# Tuning a minibinder against a Gimesia DUF2750 protein

The target is a DUF2750 domain-containing protein from Gimesia.

Target sequence: MTGFHNTFMTFANGSCEPDQWKKYFQDYKPEIWDAEGDGVLTYRSEADKDYSLVIIHWSDFGFLLQLTCDNLKTNCPEYCCFSLRDKNRLAEFTELDDLTYPVGCFLSADDAWLAVEDFLNHPEEPSPRIQWIEDEQIEWPESIL

Starting binder: NIKEIKKEIRKTYIRIRKYRALVKHHRRVNGYDENSPELIELIEMVIILYIILSELEKELKEELEKAKQ

Computed backbone of the complex, before any changes:
Amino acid sequence: MTGFHNTFMTFANGSCEPDQWKKYFQDYKPEIWDAEGDGVLTYRSEADKDYSLVIIHWSDFGFLLQLTCDNLKTNCPEYCCFSLRDKNRLAEFTELDDLTYPVGCFLSADDAWLAVEDFLNHPEEPSPRIQWIEDEQIEWPESIL
Amino acid sequence: NIKEIKKEIRKTYIRIRKYRALVKHHRRVNGYDENSPELIELIEMVIILYIILSELEKELKEELEKAKQ
């Protein structure tokens, strides 16, 4: 089925609709994101590809975005990239919930919204309003290789 | 070969991040009702992905030992 599936914004009473997401980025309160945030928004294209935007929020760092494109005909990922804020901190890593993340890939709330807004409008292309880095270009620490 | 195994490990972590985020989301929506069929399916996927990861890490260790010889 073509179109958007899943969501990354929830509250105690269920999912928050996309037209209401903007305020949670613009009136950013990390405690709300710690409690209600994180998730995945997926767009299925007519060409049988899944474009998934994973949003990871950590109060000390902001928002890390993982964008993947999966070809459903081959069951193969076509690419994976991460939001990029600071190339000079790509070799600095933090661990949350036993997963490792490059500190240089966390965005501000405002920049994260730009990427989410662009994904909602043009999901098949990475947002041109932020920088991205491919998974293979990150020098991941030995512990996850 | 070692390069291909490392690539598969990276792909597996990509999927783990996705499905763990989905599990976290569905727990919030379901009020932490662990009997939800959708939640159970997502948790099972996470478990499967960690099993695959463990097998790949074992395979990598074996290939690295062969490369020493």

Every structure here is computed, and each verdict on binding comes from those models rather than from measurement.

## Candidate 1: I16M and R20Q

Binder Ile16 and Arg20 both rest against target Leu99, and the arginine also bonds with target Asp97 and Asp98. Changing both is predicted to be very harmful. No reliable binding arrangement emerges, so contacts cannot explain why. The starting binder remains the working design.

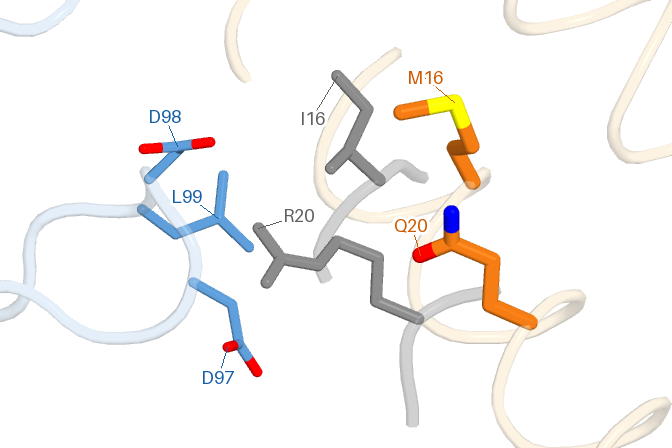
R20Q and I16M near target Asp97, Asp98 and Leu99, with old side chains gray, new ones orange and target residues blue. Each close-up shows one of several predicted models, with close polar atoms joined by dashes; the text follows the consensus of the predictions, so the two can differ.

## Candidate 2: Y13L and I43V

Binder Tyr13 lies against target Leu99 and Ile144, while Ile43 has no lasting partner. These changes are expected to help, and both enter the working design. Leu13 only grazes the same residues, and binder Lys6 gains a salt bridge to target Glu142. A smaller side chain may fit position 13 better, though neither change is tested alone.

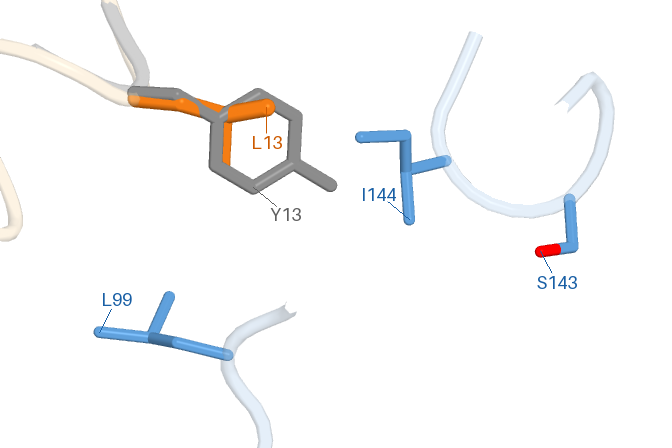
Y13L beside target Leu99, Ser143 and Ile144.

## Candidate 3: R20K and E57R

Binder Arg20 bonds with target Asp97 and touches Leu99; Glu57, on the binder's second helix, makes no steady contact. The pair is predicted to be helpful and is carried forward. Lys20 keeps both bonds to Asp97, while Arg57 hydrogen-bonds to the backbone of target Ile144 and meets Leu145. Replacing a negative charge with a positive one plausibly suits this acidic target.

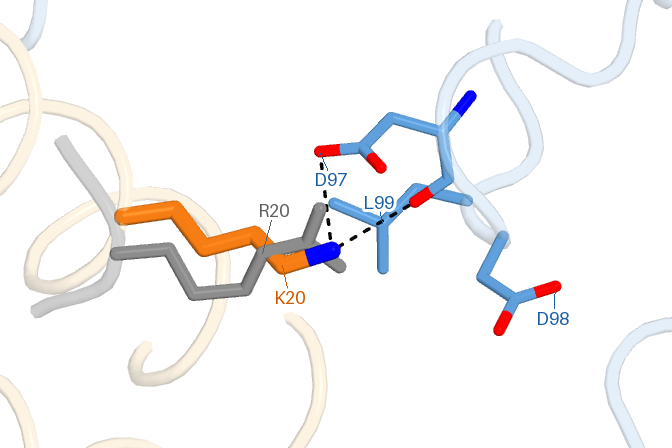
R20K beside target Asp97, Asp98 and Leu99.

## Candidate 4: Y32P and K58E

Tyr32, in the binder's loop, brushes target Ala35, and binder Lys58 has no regular partner. The changes are predicted to be harmless but bring no gain, so neither is kept. Neither new residue engages the target, suggesting that both positions are peripheral.

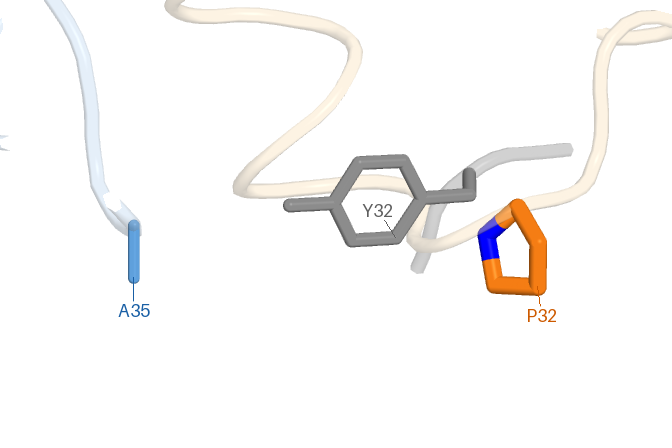
Y32P near target Ala35.

## Candidate 5: I14V and R17E

Binder Ile14 contacts target Gln66, Cys80 and Asp135. Binder Arg17 lies across target Ile56 and Phe82, hydrogen-bonding to Gln66 and the Thr100 backbone. This candidate is expected to hurt and is dropped. The binder shifts; Val14 keeps most of its contacts, but Glu17 touches only target Leu99. A likely cause is that glutamate cannot donate arginine's hydrogen bonds.

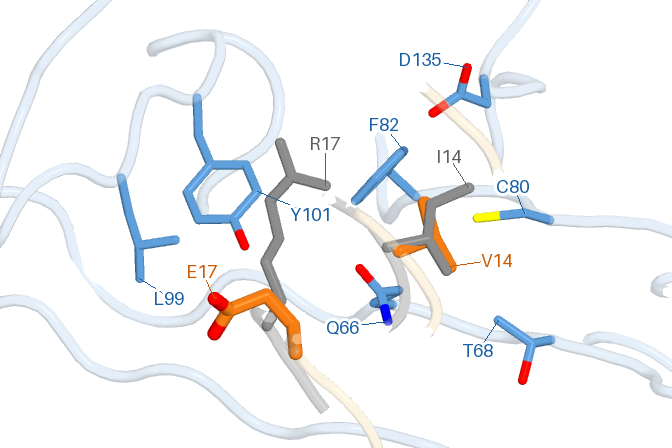
R17E and I14V with target Gln66, Cys80, Phe82 and Leu99.

## Candidate 6: R17Q, A21I, Y32F and L42Y

Binder Arg17 bonds to target Gln66 and Thr100, Ala21 sits on target Gly39, Tyr32 skims target Ala35, and Leu42 lacks a partner. Predicted to be very harmful, the set is discarded. Ile21 adds contact with target Val40, but Gln17 reaches only Leu99, and binder Arg10 loses its salt bridge to target Asp135. The lost polar links probably outweigh the added packing.

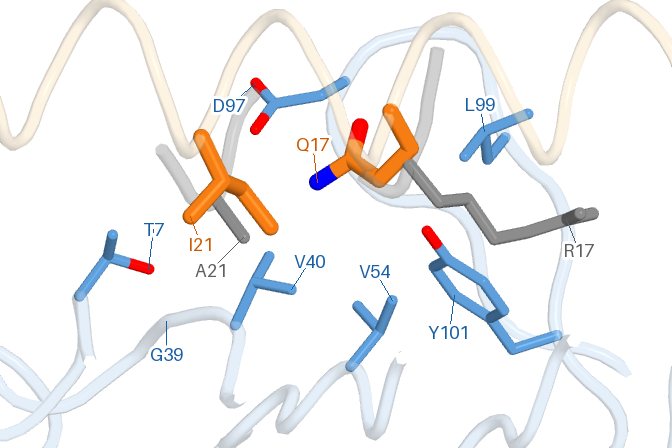
R17Q and A21I with target Gly39, Val40 and Leu99.

## Candidate 7: K20R and L22N

Binder Lys20 pairs with target Asp97, and Leu22 leans on target Val40. The predicted effect is neutral, and the working design stands. Both contacts survive, while Arg20 adds target Leu99 and Asn22 hydrogen-bonds to target Thr7. Either positive residue seems acceptable at position 20.

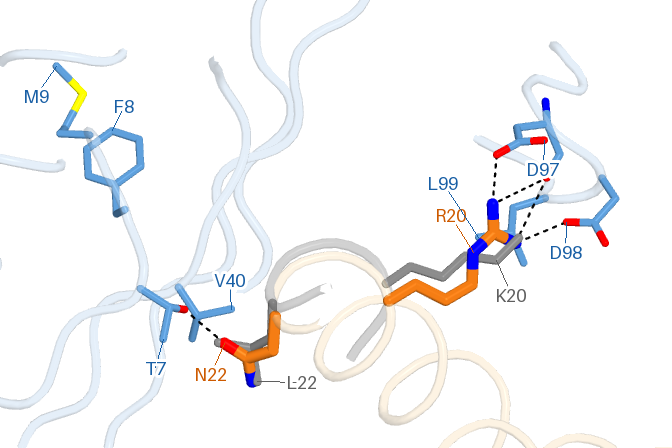
K20R and L22N with target Thr7, Val40, Asp97 and Leu99.

## Candidate 8: K6E and R17H

Binder Lys6 touches target Leu145, while Arg17 spans target Gln66 and Thr100. The changes are expected to hurt badly and are not kept. Glu6 still meets Leu145, and His17 bonds to target Tyr101 instead. Binder Lys20 also loses its salt bridge. Histidine may be too short to replace arginine, and added negative charge may contribute.

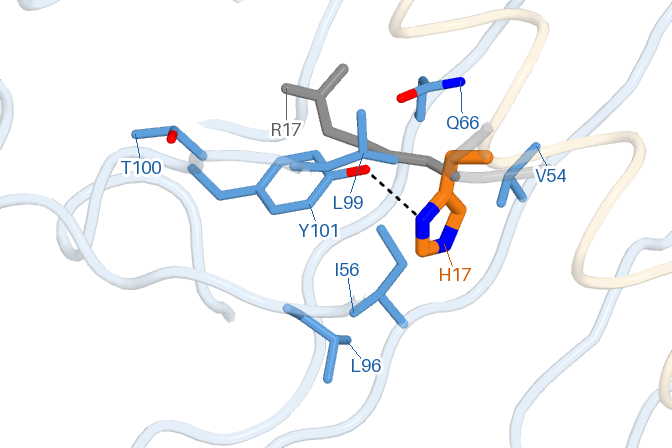
R17H among target Ile56, Gln66, Thr100 and Tyr101.

## Candidate 9: R17Y, K18F, K20L and L42E

Binder Arg17, Lys18 and Lys20 hydrogen-bond to target Gln66, Ser52 and Asp97 respectively; Leu42 makes no steady contact. This combination is predicted to be severely harmful and is set aside. The model gives no dependable placement from which to read contacts, though removing three positive charges plausibly weakens attraction to the acidic target.

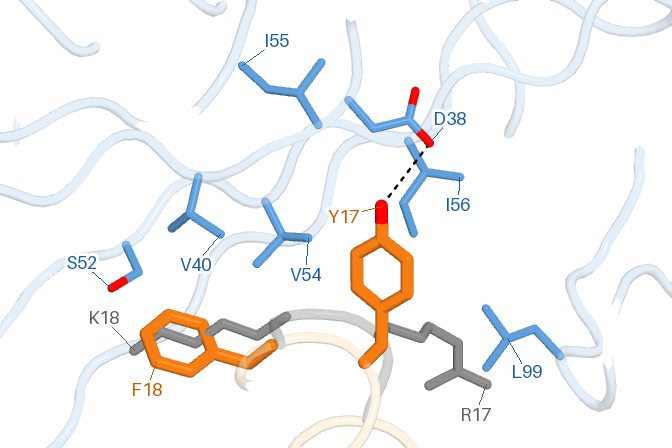
R17Y and K18F with target Val40, Ser52, Val54 and Ile56.

## Candidate 10: R17I and K24N

Binder Arg17 bonds to target Gln66 and Thr100, and Lys24 forms a salt bridge with target Asp38. Replacing them is expected to hurt greatly, so both stay. Ile17 nestles against target Gln66, Leu99 and Tyr101 without hydrogen bonds, and Asn24 lets go of Asp38. Nonpolar contact apparently cannot make up for these polar links.

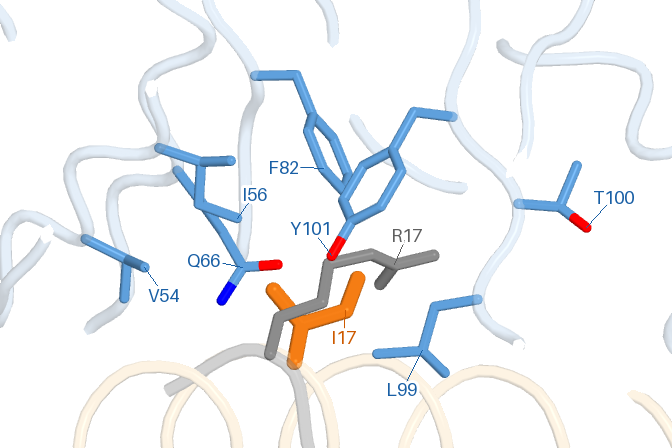
R17I among target Gln66, Leu99, Thr100 and Tyr101.

## Candidate 11: K11T, I14A, L22K and D33G

Binder Ile14 touches target Gln66, Cys80 and Asp135, and Leu22 touches target Val40. Binder Lys11 and Asp33 have no stable partners. Together the changes are predicted to be helpful, and all four join the working design.

Thr11 meets target Pro77, Ala14 retains the backbone hydrogen bond to Gln66, and Lys22 still covers Val40. Binder Arg15 gains a salt bridge to target Asp70, while Arg17 trades target Phe82 for Leu99 and Tyr101. Smaller side chains may let the helix settle differently, and the more positive charge may help, but no single change can be credited.

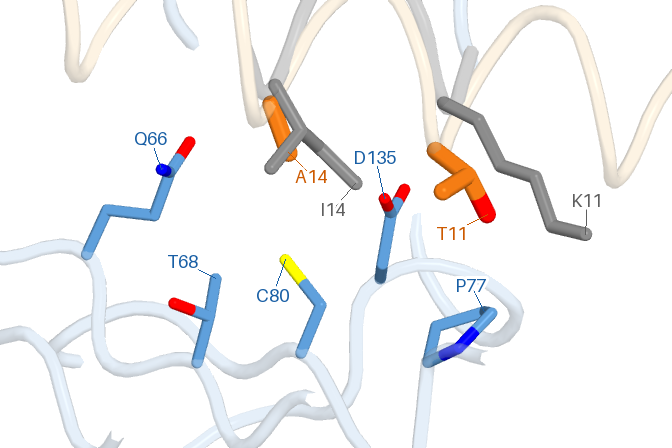
I14A and K11T with target Gln66, Pro77 and Cys80.

## Candidate 12: K20P, K22T, R28Y and Y50H

Binder Lys20 bonds to the target's Asp97 backbone, Lys22 touches its Val40, Arg28 holds its Glu36 and Gly37, and Tyr50 grazes its Asp97 loop. The set is expected to hurt considerably and is rejected. Thr22 bonds to target Thr7, but Pro20 and His50 lack partners and Tyr28 makes only glancing contact. Proline probably distorts the helix, compounding these losses.

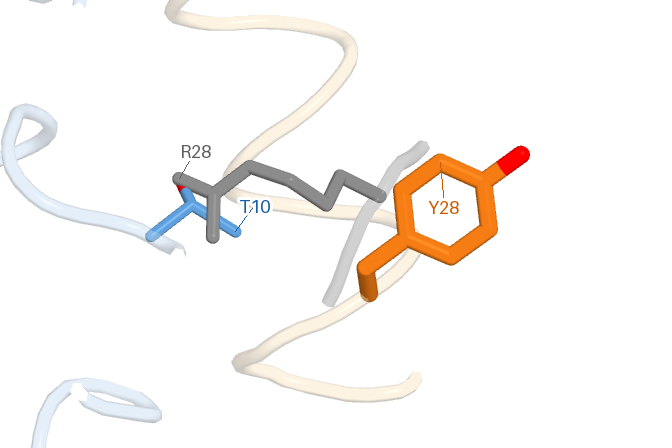
R28Y near target Thr10, with the old binder overlaid on the new pose.

## Candidate 13: I16L and I51E

Binder Ile16 rests on target Leu99, whereas Ile51 has no consistent contact. With the changes predicted to be merely harmless, the working design stays. Leu16 preserves the Leu99 contact and Glu51 finds no partner, so position 16 appears to tolerate a similar hydrophobic residue.

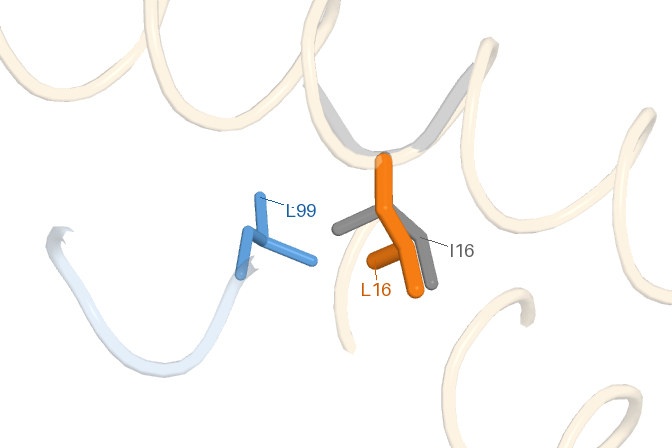
I16L beside target Leu99.

## Candidate 14: A14G, I16Y, R28H and V29I

Binder Ala14, Ile16, Arg28 and Val29 contact target Gln66, Leu99, Glu36 and Thr10 respectively. This candidate is predicted to be strongly harmful and is dropped. Tyr16 and His28 make hydrogen bonds to target Asp98 and Glu36, yet binder Arg17 and Lys20 lose theirs to the target backbone. Glycine may loosen the helix, or tyrosine may crowd the neighboring target loop.

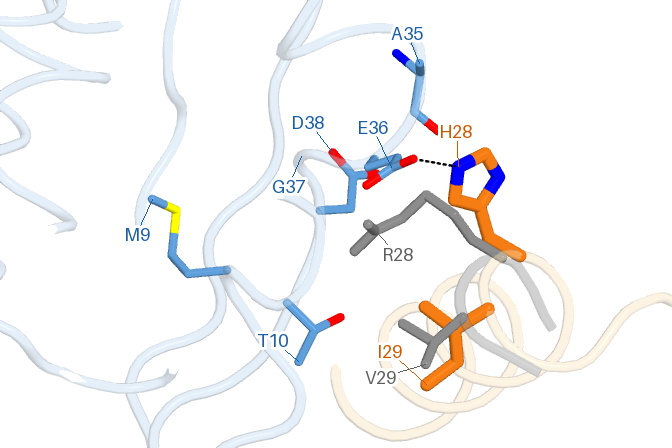
R28H and V29I with target Thr10, Ala35 and Glu36.

## Candidate 15: R15N, I16M, R17M and E38R

Binder Arg15 bonds to target Asp70 and Asn75, and Arg17 to target Gln66 and Thr100. Binder Ile16 meets target Leu99, and Glu38 brushes target His5. The changes are expected to hurt and are left behind. Met16 keeps Leu99 and Met17 fills a largely hydrophobic patch, but Asn15 and Arg38 engage nothing. Again, packing seems not to repay lost polar bonds.

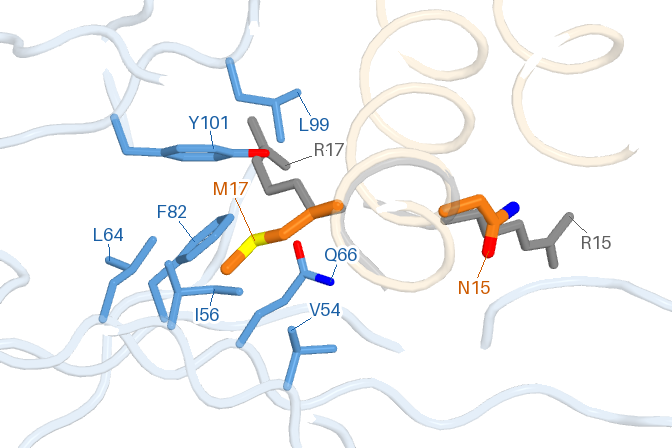
R17M and R15N with target Val54, Ile56, Leu64 and Gln66.

## Candidate 16: R17N, A21I, K24R and E38Q

Binder Arg17 links target Gln66 and Thr100, and Lys24 pairs with target Asp38; Ala21 and Glu38 touch the target only lightly. The combination is predicted to be harmful and is not adopted. Arg24 keeps the salt bridge and Ile21 packs more widely. Asn17 bonds to target Gln66 and Tyr101 but misses Thr100, suggesting that reach matters.

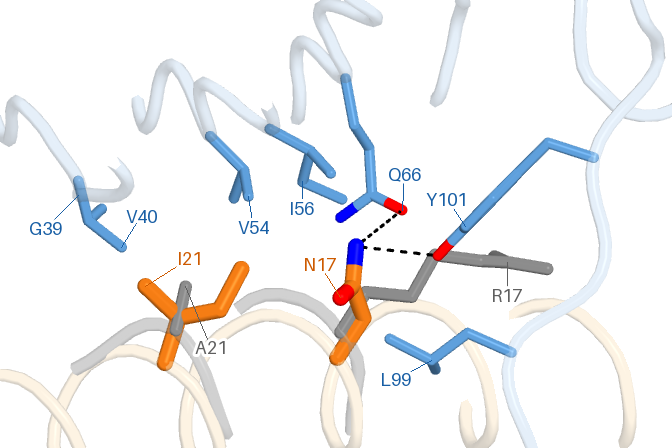
R17N and A21I with target Gly39, Val40, Gln66 and Tyr101.

## Candidate 17: I16L and L64K

Binder Ile16 sits against target Leu99, and Leu64 has no lasting contact. The pair is expected neither to help nor to hurt, so it is not kept. Leu16 retains Leu99 and Lys64 forms a salt bridge with target Glu142. Lost packing at binder Leu13 and Arg28 may offset that gain.

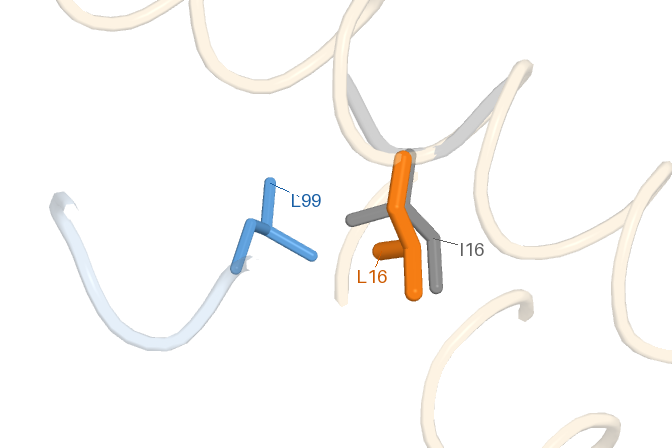
I16L next to target Leu99.

## Candidate 18: L39A and L64K

Neither binder leucine steadily contacts the target. Replacing them is predicted to be harmless, without benefit, and the working design is unchanged. Ala39 has no partner, while Lys64 again pairs with target Glu142 as binder Leu13 and Arg28 lose contacts. A salt bridge at the interface's edge may be worth little.

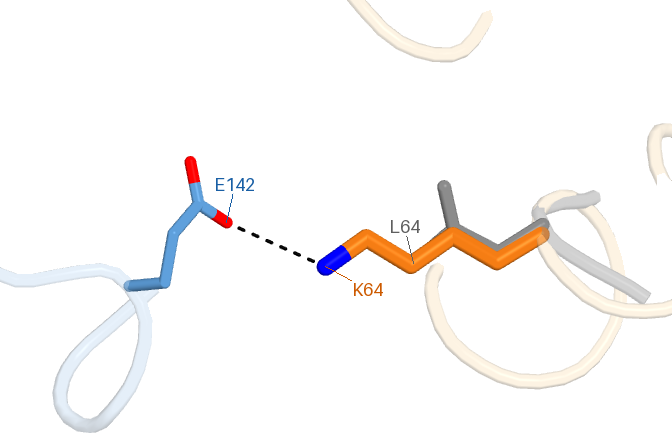
L64K near target Glu142.

## What this target wants from a binder

Candidate 11 is the best design overall, predicted to bind far better than the start. It carries K11T, Y13L, I14A, R20K, L22K, D33G, I43V and E57R.

Final binder: NIKEIKKEIRTTLARIRKYKAKVKHHRRVNGYGENSPELIELVEMVIILYIILSELRKELKEELEKAKQ

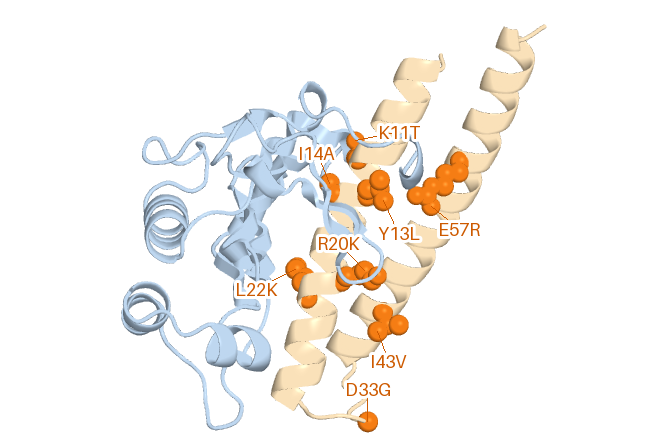
The final complex, with the target pale blue, the binder pale orange and side chains that differ from the start as orange spheres.

The predictions favor a positively charged first helix built around binder Arg17, which reaches both target Gln66 and the Thr100 backbone. Every candidate replacing it fares worse, although each includes other changes. Binder Arg10, Arg15, Lys18 and Lys24 pair with target Asp135, Asp70, Asp50 and Asp38 respectively, while long positive side chains at binder positions 20, 28 and 57 bond to the target backbone.

Between these anchors, the favored binder has compact residues at 11 and 14, leucine at 13, isoleucine or leucine at 16, and His25 and Val29 against target Thr10. Position 22 appears permissive. The predictions argue against combinations that put proline or glycine in the first helix, strip its positive charges, or trade its hydrogen bonds for hydrophobic bulk.